# Reading a Nanobody Interface on Ribosomal Protein bS16, One Question at a Time

Target, small ribosomal subunit protein bS16 from unclassified Mycoplasmatales: MVVKIRLTQRGKKHQRSYRIIAVDSRKPRDTGKYLEELGSCHYNPRTKKIEFNLKDKDKENIKKWLKRGAQPTEATEELIKKYL

Starting binder, a nanobody numbered sequentially along the chain: DVQLVESGGGLVHPGGSLRLSCAASGRLSDFYGVGWFRQAPGKDREFVAAIDIDGGRTYYADSVQGRFTISRDNDKNSVYLQMNSLKPEDTAVYYCAARLISYGGRDPSKYYYWGRGTQVTVSS

Here is the predicted structure of the unmutated complex.
Amino acid sequence: MVVKIRLTQRGKKHQRSYRIIAVDSRKPRDTGKYLEELGSCHYNPRTKKIEFNLKDKDKENIKKWLKRGAQPTEATEELIKKYL
Amino acid sequence: DVQLVESGGGLVHPGGSLRLSCAASGRLSDFYGVGWFRQAPGKDREFVAAIDIDGGRTYYADSVQGRFTISRDNDKNSVYLQMNSLKPEDTAVYYCAARLISYGGRDPSKYYYWGRGTQVTVSS
């Protein structure tokens, strides 16, 4: 089983909100199924930046998944480098 | 917040030895690996050595193989780089870096935490 860490969009079209999730790479992408929610972030149109809402517990959980071999997508890796 | 602090740099004659230390503010077991990179003036940052924390697997650049040894001490929360048979081309700022992911141990873009660096100068 290869676990990916990726962003999944939630919210309305004018409000770009995302969840950071751990998913099994072998399962269908469009079903919305995932192993665990790891945190949230949103796009701030005023600053034109993605902003994380990560508590220390969220950061520790992401680190545990990464150490166990979870592979962030490129987009998620960029955000993790900035905020983790 | 994770902080990495390098120490042990300095000026040494060719053929000499130095031991660099990297002290982590968090536990080393929180990382998959720790590595050393170096950057000479006007050049890109290059891989030197890395160690995977849980398995102890070590990796070396060809240019330092046999001369440098990376090791760790989990009780002191530190990683070390023993540098022997130093050459003028080893002159650089040496950076300690930590990696959370299980791959890319030679790739600086895969290291998320970096120290400020320590200068090593090898000169007559």

Every structure and every binding outcome described here is computed by a structure prediction model; none is measured.

## 1. L100F/S102P

Both mutations sit in CDR3. In the starting design, the binder's L100 packs against the target's L66 and L84, while S102 only grazes L66 and G69. Phenylalanine brings a larger, aromatic side chain; proline swaps a small polar residue for a stiffer, nonpolar one. Would L100F/S102P make the binder better?

Result: Probably, yes; the predicted gain is plain, and both mutations carry forward into the new incumbent. F100 keeps L66 and L84 and adds the target's K63, while P102 now packs on G69. Y112 also gains packing on L84, though Y32 loses its packing on K67. The likely reason is greater nonpolar contact, with the two contributions unseparated.

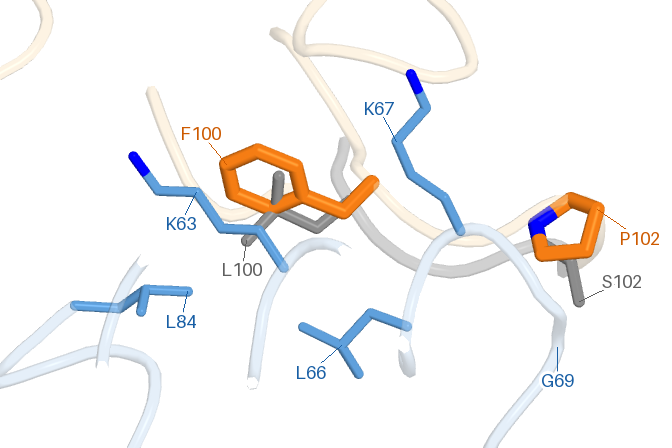
L100F and S102P in close-up, with the old side chains gray, the new ones orange, and the target's K63, L66, K67, G69 and L84 blue. In every panel, a dashed line is a polar contact in that particular model; the text follows the consensus of the predictions, so the two can differ.

## 2. F100Y/S109R

F100 packs on the target's K63, L66 and L84. S109, later in CDR3, hydrogen-bonds to the target's K81 through its backbone. The first mutation adds a hydroxyl to the ring; the second adds a long, positively charged side chain. Relative to the incumbent, would F100Y/S109R be expected to raise or lower binding to the target?

Result: Raise it, most likely, and plainly; this variant becomes the incumbent. Y100 keeps the earlier packing, adds K67, and forms a hydrogen bond to K63. R109 keeps the same backbone bond to K81. The new hydroxyl may help by adding a polar contact to a nonpolar one, but the pair leaves each share unknown.

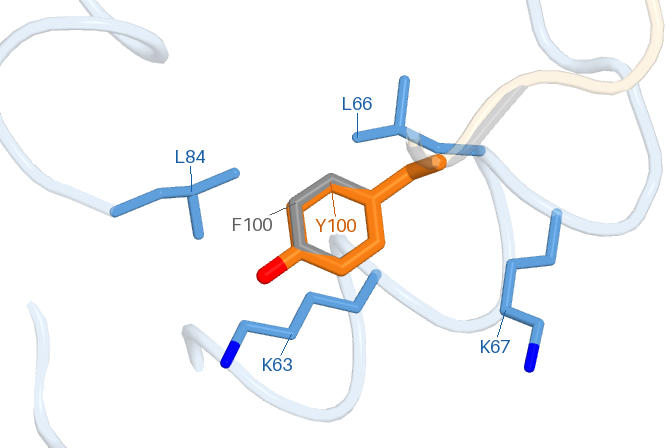
F100Y in close-up, with the target's K63, L66, K67 and L84.

## 3. Y111D/Y112H

These CDR3 neighbors differ in their duties. Y111 merely grazes the target's K81. Y112 hydrogen-bonds to E77 and packs on E77, K81 and L84. Would you expect Y111D/Y112H to help this binder engage the target?

Result: No, it should hinder engagement, and the predicted drop is large. The incumbent stays. The model gives no reliable placement for D111 or H112, so new contacts cannot be read. Histidine is smaller than tyrosine and lacks its hydroxyl, which may make it a poor substitute at 112, though Y111D could share the blame.

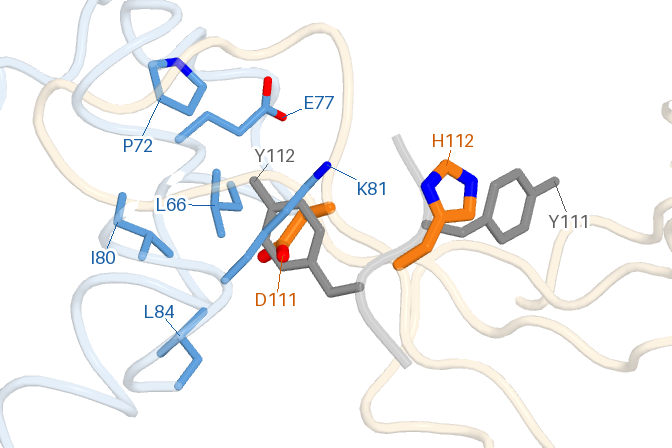
Y112H and Y111D, with the variant laid onto the earlier design's pose, beside the target's L66, P72, E77, I80, K81 and L84.

## 4. D30Y/Y103N

D30, in CDR1, lightly touches the target's K67. Y103, in CDR3, does more: it packs on G69 and Q71, and its side chain hydrogen-bonds to the backbone of A70. Is binding to the target preserved in the D30Y/Y103N variant?

Result: No, it's reduced, by a large predicted margin, and the incumbent is unchanged. Neither new residue has a trustworthy position in the model. Asparagine is polar but much smaller than tyrosine, so lost packing at 103 is a reasonable suspicion; D30Y cannot be cleared.

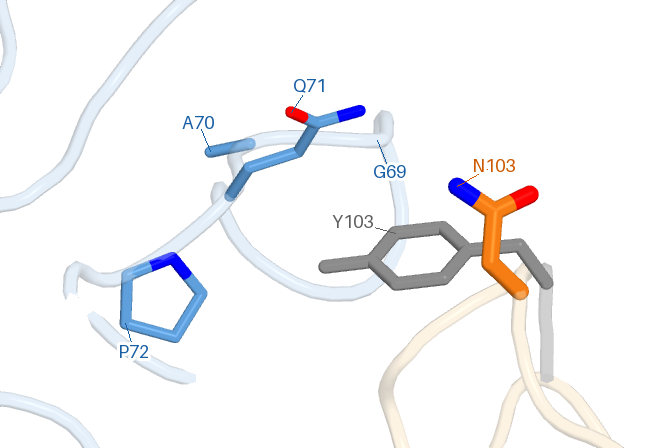
Y103N in close-up, with the target's G69, A70, Q71 and P72.

## 5. Y100F/Y112H

Y100 hydrogen-bonds to the target's K63 and packs on K63, L66, K67 and L84. Y112 bonds to E77 and packs on E77, K81 and L84. One mutation removes only a hydroxyl; the other replaces a whole tyrosine with histidine. How would you classify the Y100F/Y112H variant: affinity-enhancing, affinity-reducing, or neutral toward the target?

Result: Affinity-reducing, by prediction, and strongly so. The incumbent stays. Again the model offers no dependable pose for either new residue. Y112H now appears in two variants with large predicted losses, each time with a different partner. That fits a need for tyrosine's larger ring and hydroxyl at 112, without proving it.

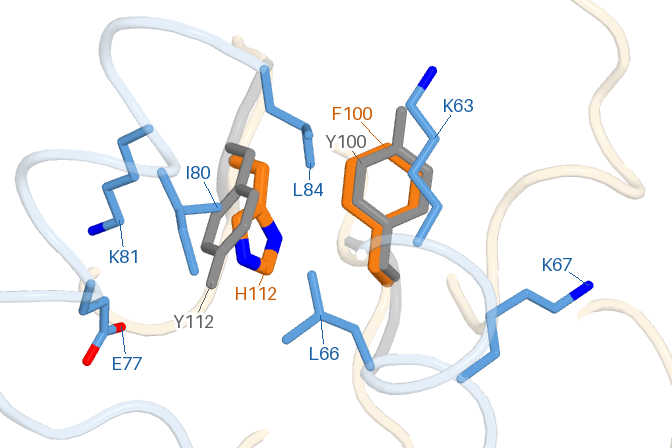
Y100F and Y112H in close-up, with the target's K63, L66, K67, E77, I80, K81 and L84.

## 6. Y103N/Y113F

Y103 holds its packing on G69 and Q71 and its bond to the backbone of A70. Y113 uses its side chain to hydrogen-bond to the backbone of the target's L84. Is the Y103N/Y113F variant a poorer binder of the target than the incumbent?

Result: Yes, a poorer binder by prediction, and by a wide margin; the incumbent remains. N103 has no lasting contact with the target, while F113 packs on L84. D30 gains a salt bridge with K63 but sits near the like-charged E60. R109's backbone bond to K81 and K110's salt bridge with E77 both disappear. Asparagine's small size may again leave 103 underfilled, but Y113F came with it.

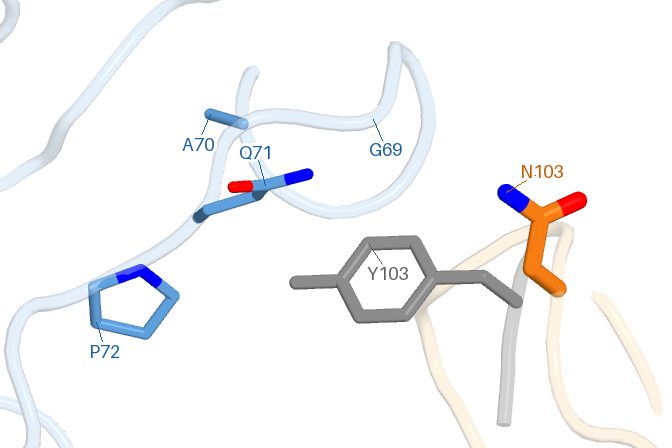
Y103N in close-up, with the target's G69, A70, Q71 and P72.

## 7. Y32F/Y100L

Y32, in CDR1, only brushes the target's K67. Y100 has its hydrogen bond to K63 and its packing on K63, L66, K67 and L84. Leucine keeps the nonpolar character but gives up both ring and hydroxyl. Would Y32F/Y100L make the binder better?

Result: Probably not; predicted binding looks unchanged, so the incumbent stays. F32 makes no steady contact. L100 still packs on K63, L66 and K67, and Y113 now packs on L84. Leucine's nonpolar bulk may be enough to keep this patch covered, even without the hydrogen bond.

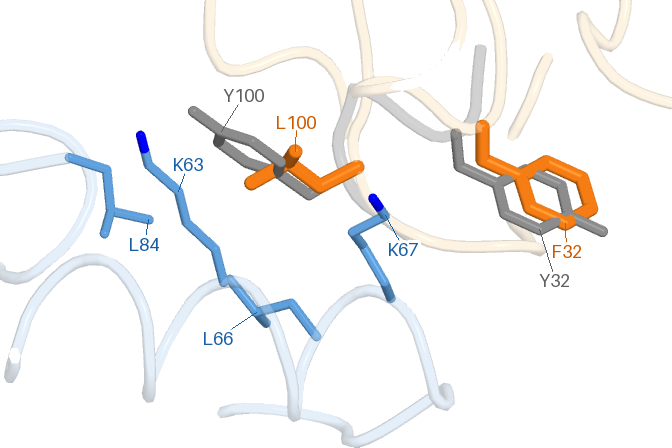
Y100L and Y32F in close-up, with the target's K63, L66, K67 and L84.

## 8. S29G/Y32S

Both positions are in CDR1. S29 hydrogen-bonds to the target's K67 through its backbone, and Y32 lightly touches the same lysine. Relative to the incumbent, would S29G/Y32S be expected to raise or lower binding to the target?

Result: Neither; it would likely leave binding unchanged, and the incumbent stays. G29 retains the backbone bond, and S32 touches K67 as lightly as before. Since the bond at 29 does not use the side chain, removing that side chain may cost little.

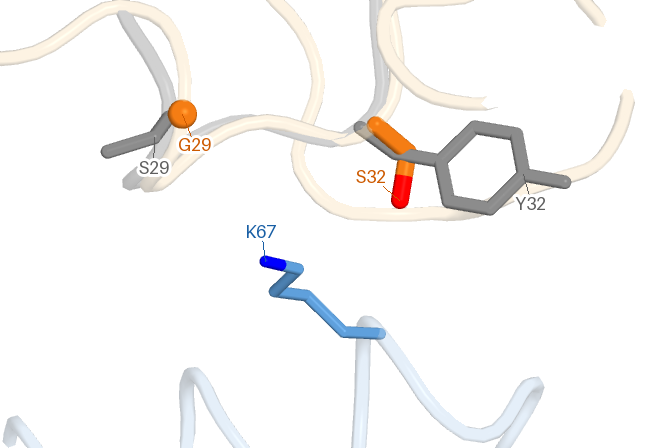
S29G and Y32S in close-up, with the target's K67.

## 9. I101V/Y113I

I101 packs on the target's L66. Y113's side chain hydrogen-bonds to the backbone of L84. The first mutation trims a nonpolar side chain slightly; the second trades an aromatic, polar residue for an aliphatic one. Would you expect I101V/Y113I to help this binder engage the target?

Result: Yes, it should help, and plainly. Both mutations carry forward in the new incumbent. V101 keeps its packing on L66, but I113 has no steady contact with the target. The listed contacts do not explain the predicted gain, nor say which mutation brings it.

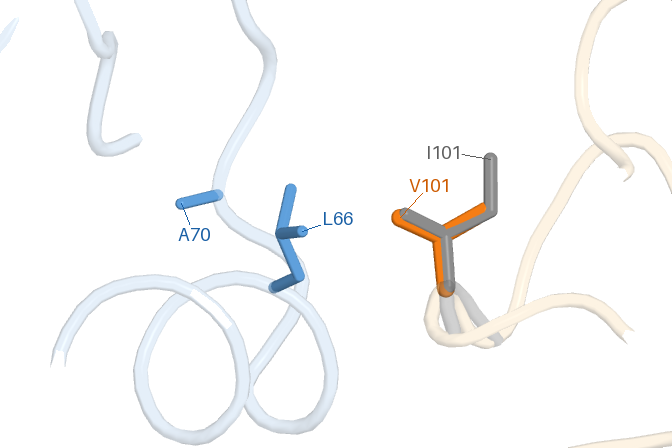
I101V in close-up, with the target's L66 and A70.

## 10. Y100A/R109K

In this incumbent, Y100 packs on K63, L66 and L84, without the earlier hydrogen bond. R109 bonds to K81 through its backbone. Alanine removes most of a side chain; lysine preserves positive charge. Is binding to the target preserved in the Y100A/R109K variant?

Result: No, it's reduced, with a large predicted loss. The incumbent stays. The model cannot place either new residue with confidence. Alanine is probably too small to cover the patch that phenylalanine, tyrosine and leucine can all reach, though R109K is not tested alone.

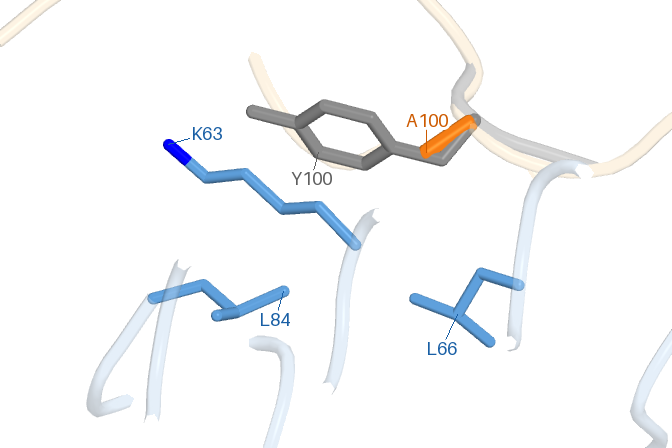
Y100A, with the variant laid onto the earlier design's pose, beside the target's K63, L66 and L84.

## 11. F31A/P102G

F31, in CDR1, lightly touches the target's K67, while P102 packs on G69. How would you classify the F31A/P102G variant: affinity-enhancing, affinity-reducing, or neutral toward the target?

Result: Affinity-reducing, by prediction, and strongly. The incumbent stays. A31 still grazes K67, but G102 only grazes L66, and Y103 loses its bond to the backbone of A70. Glycine has no side chain and is more flexible than proline, which may loosen this stretch; F31A may contribute too.

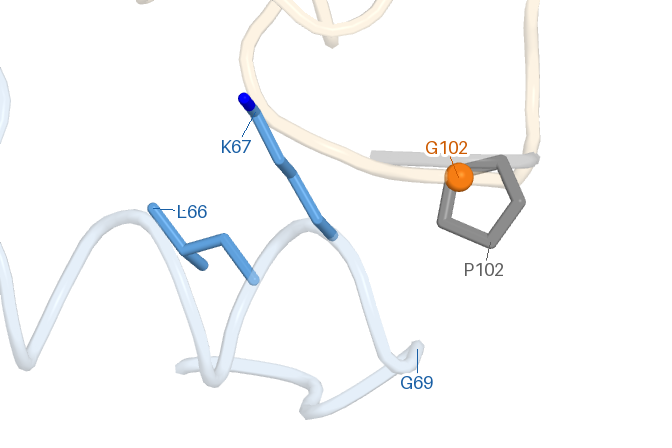
P102G in close-up, with the target's L66, K67 and G69.

## 12. Y32P/P102A

Y32 brushes the target's K67, and P102 packs on G69. Is the Y32P/P102A variant a poorer binder of the target than the incumbent?

Result: Yes, a much poorer binder by prediction; the incumbent holds. P32 now packs on K67, but A102 makes only slight contact with L66, K67 and G69. Nearby, V101 loses L66, and Y103 loses both G69 and its bond to the backbone of A70. Losing proline's stiffness may disturb its neighbors, but a proline newly placed at 32 could matter as well.

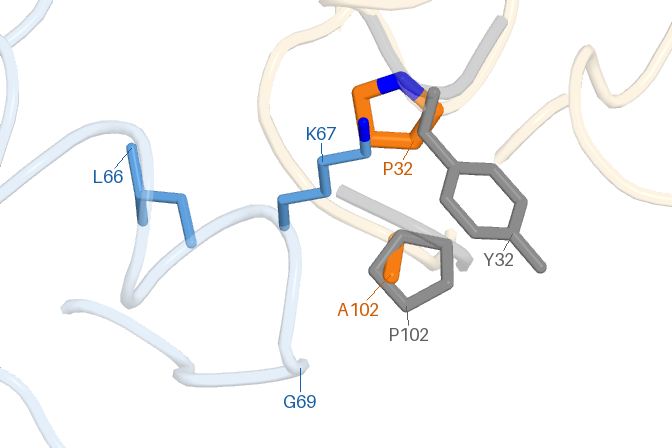
P102A and Y32P in close-up, with the target's L66, K67 and G69.

## 13. D30E/Y103K

D30 lightly touches the target's K67. Y103 packs on G69 and Q71 and bonds to the backbone of A70. Would D30E/Y103K make the binder better?

Result: Probably not; it looks plainly worse, and the incumbent stays. E30 packs on K63 and forms a salt bridge with it, though it also sits near the like-charged E60. P102 gains packing on K67, but K103 has no steady contact. Lysine lacks tyrosine's aromatic ring, a likely handicap at 103, and the gains elsewhere do not offset the overall predicted loss.

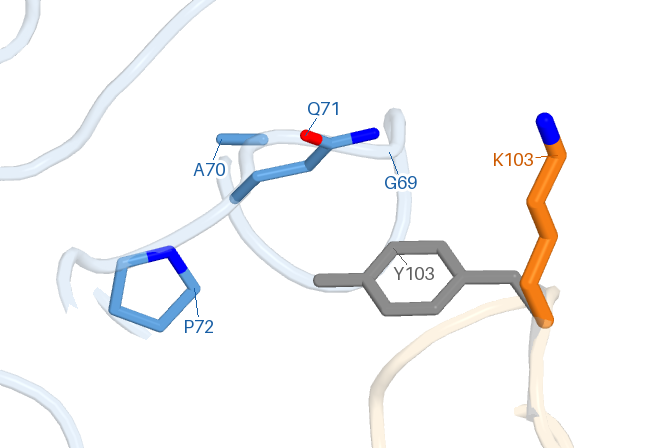
Y103K in close-up, with the target's G69, A70, Q71 and P72.

## 14. Y103D/K110R

Y103 has the same contacts with G69, Q71 and the backbone of A70. K110 forms a salt bridge with the target's E77. Relative to the incumbent, would Y103D/K110R be expected to raise or lower binding to the target?

Result: Lower it, most likely, and by a lot. The incumbent stays. R110 preserves the salt bridge, as its positive charge would suggest, while D103 only skims Q71. The smaller, charged aspartate is therefore the likelier problem, although the two mutations are not separated.

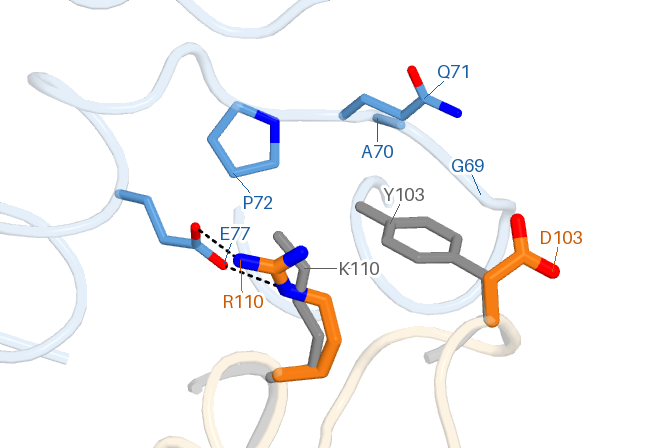
Y103D and K110R in close-up, with the target's G69, A70, Q71, P72 and E77.

## 15. K110H/Y112N

K110 has its salt bridge with E77. Y112 hydrogen-bonds to E77 and packs on E77, I80, K81 and L84. Would you expect K110H/Y112N to help this binder engage the target?

Result: No, it should hinder engagement severely, and the incumbent stays. H110 finds no steady contact, and N112 merely touches K81. Asparagine is too small to replace tyrosine's broad packing, a likely cause alongside the lost salt bridge.

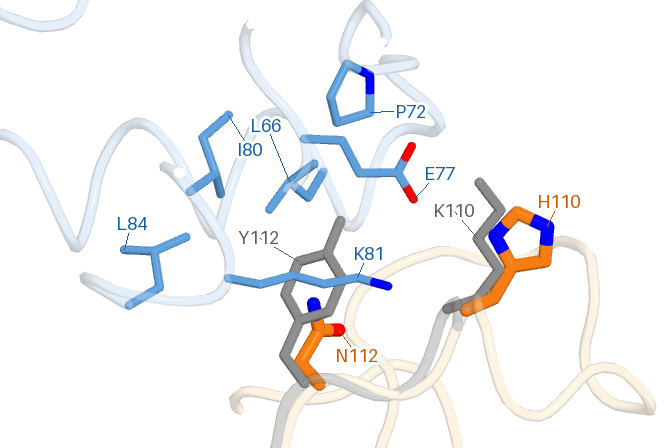
Y112N and K110H in close-up, with the target's L66, P72, E77, I80, K81 and L84.

## 16. P102E/Y112F

P102 packs on G69. Y112 keeps its bond to E77 and its packing on E77, I80, K81 and L84. Phenylalanine retains the ring but not the hydroxyl. Is binding to the target preserved in the P102E/Y112F variant?

Result: No, it's reduced, and the predicted loss is large. The incumbent stays. Neither new residue is placed reliably. Phenylalanine cannot supply the hydroxyl's hydrogen bond, but P102E also adds a negative charge, so the cause remains open.

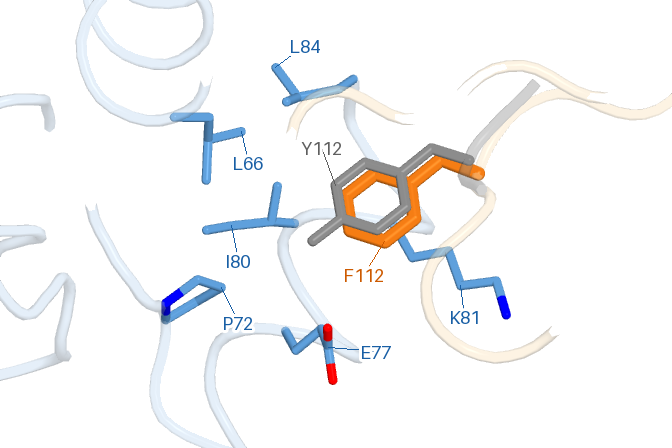
Y112F in close-up, with the target's L66, P72, E77, I80, K81 and L84.

## 17. V101M/R109Q

V101 packs on the target's L66, and R109 bonds to K81 through its backbone. Methionine is longer but still nonpolar; glutamine is polar but uncharged. How would you classify the V101M/R109Q variant: affinity-enhancing, affinity-reducing, or neutral toward the target?

Result: Neutral, by prediction, so the incumbent stays. M101 still packs on L66. Q109 keeps the backbone bond and adds a side-chain hydrogen bond to K81, while P102 gains packing on K67. Retained nonpolar contact at 101 may explain the tolerance; the extra contacts bring no predicted gain.

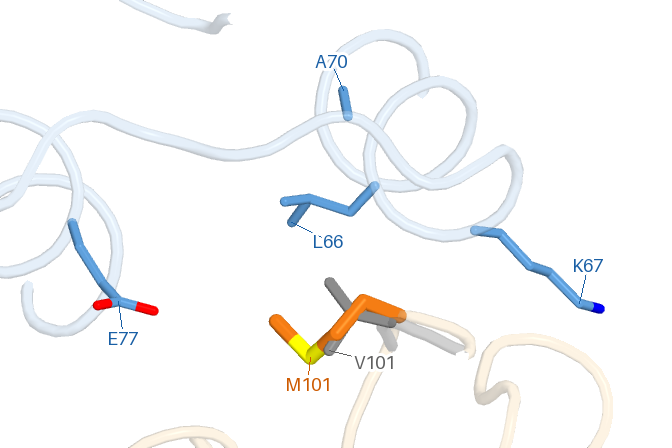
V101M in close-up, with the target's L66, K67, A70 and E77.

## The final design

The overall best is the L100Y/I101V/S102P/S109R/Y113I design, the incumbent since the ninth trial. It is predicted to bind far better than the start, with moderate confidence in its interface.

Final binder: DVQLVESGGGLVHPGGSLRLSCAASGRLSDFYGVGWFRQAPGKDREFVAAIDIDGGRTYYADSVQGRFTISRDNDKNSVYLQMNSLKPEDTAVYYCAARYVPYGGRDPRKYYIWGRGTQVTVSS

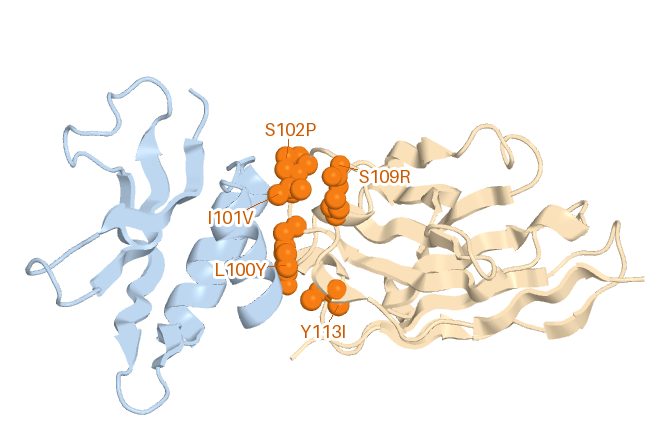
The whole final complex, with the target pale blue, the binder pale orange, and the side chains that differ from the start shown as orange spheres.

## What this target wants from a binder

The predictions favor a CDR3-led interface. At 100, they favor a sizeable nonpolar or aromatic side chain over K63, L66 and L84: phenylalanine and tyrosine appear in improving variants, leucine in a neutral one, and alanine in a large loss. At 101, isoleucine, valine and methionine all pack on L66, so a nonpolar side chain suits this spot.

At 102, proline is favored beside G69; glycine, alanine and glutamate all appear in much weaker variants, always with another mutation. At 103, keep tyrosine for G69, A70 and Q71. Asparagine, aspartate and lysine all accompany predicted losses, so small or charged replacements look unwise, though none is tested alone.

Toward the other end of the loop, tyrosine at 112 is the cautious choice for E77, I80, K81 and L84: histidine, asparagine and phenylalanine each accompany a large loss. A positive charge at 110 suits E77, and arginine preserves that salt bridge. Position 109 meets K81 through its backbone, leaving some freedom in the side chain, while isoleucine is favored at 113 for reasons the contacts do not reveal.

CDR1 plays a lighter part. The backbone at 29 reaches K67 even with glycine there, and 32 accepts phenylalanine or serine in neutral variants. The predictions favor spending changes there sparingly and protecting the CDR3 contacts first.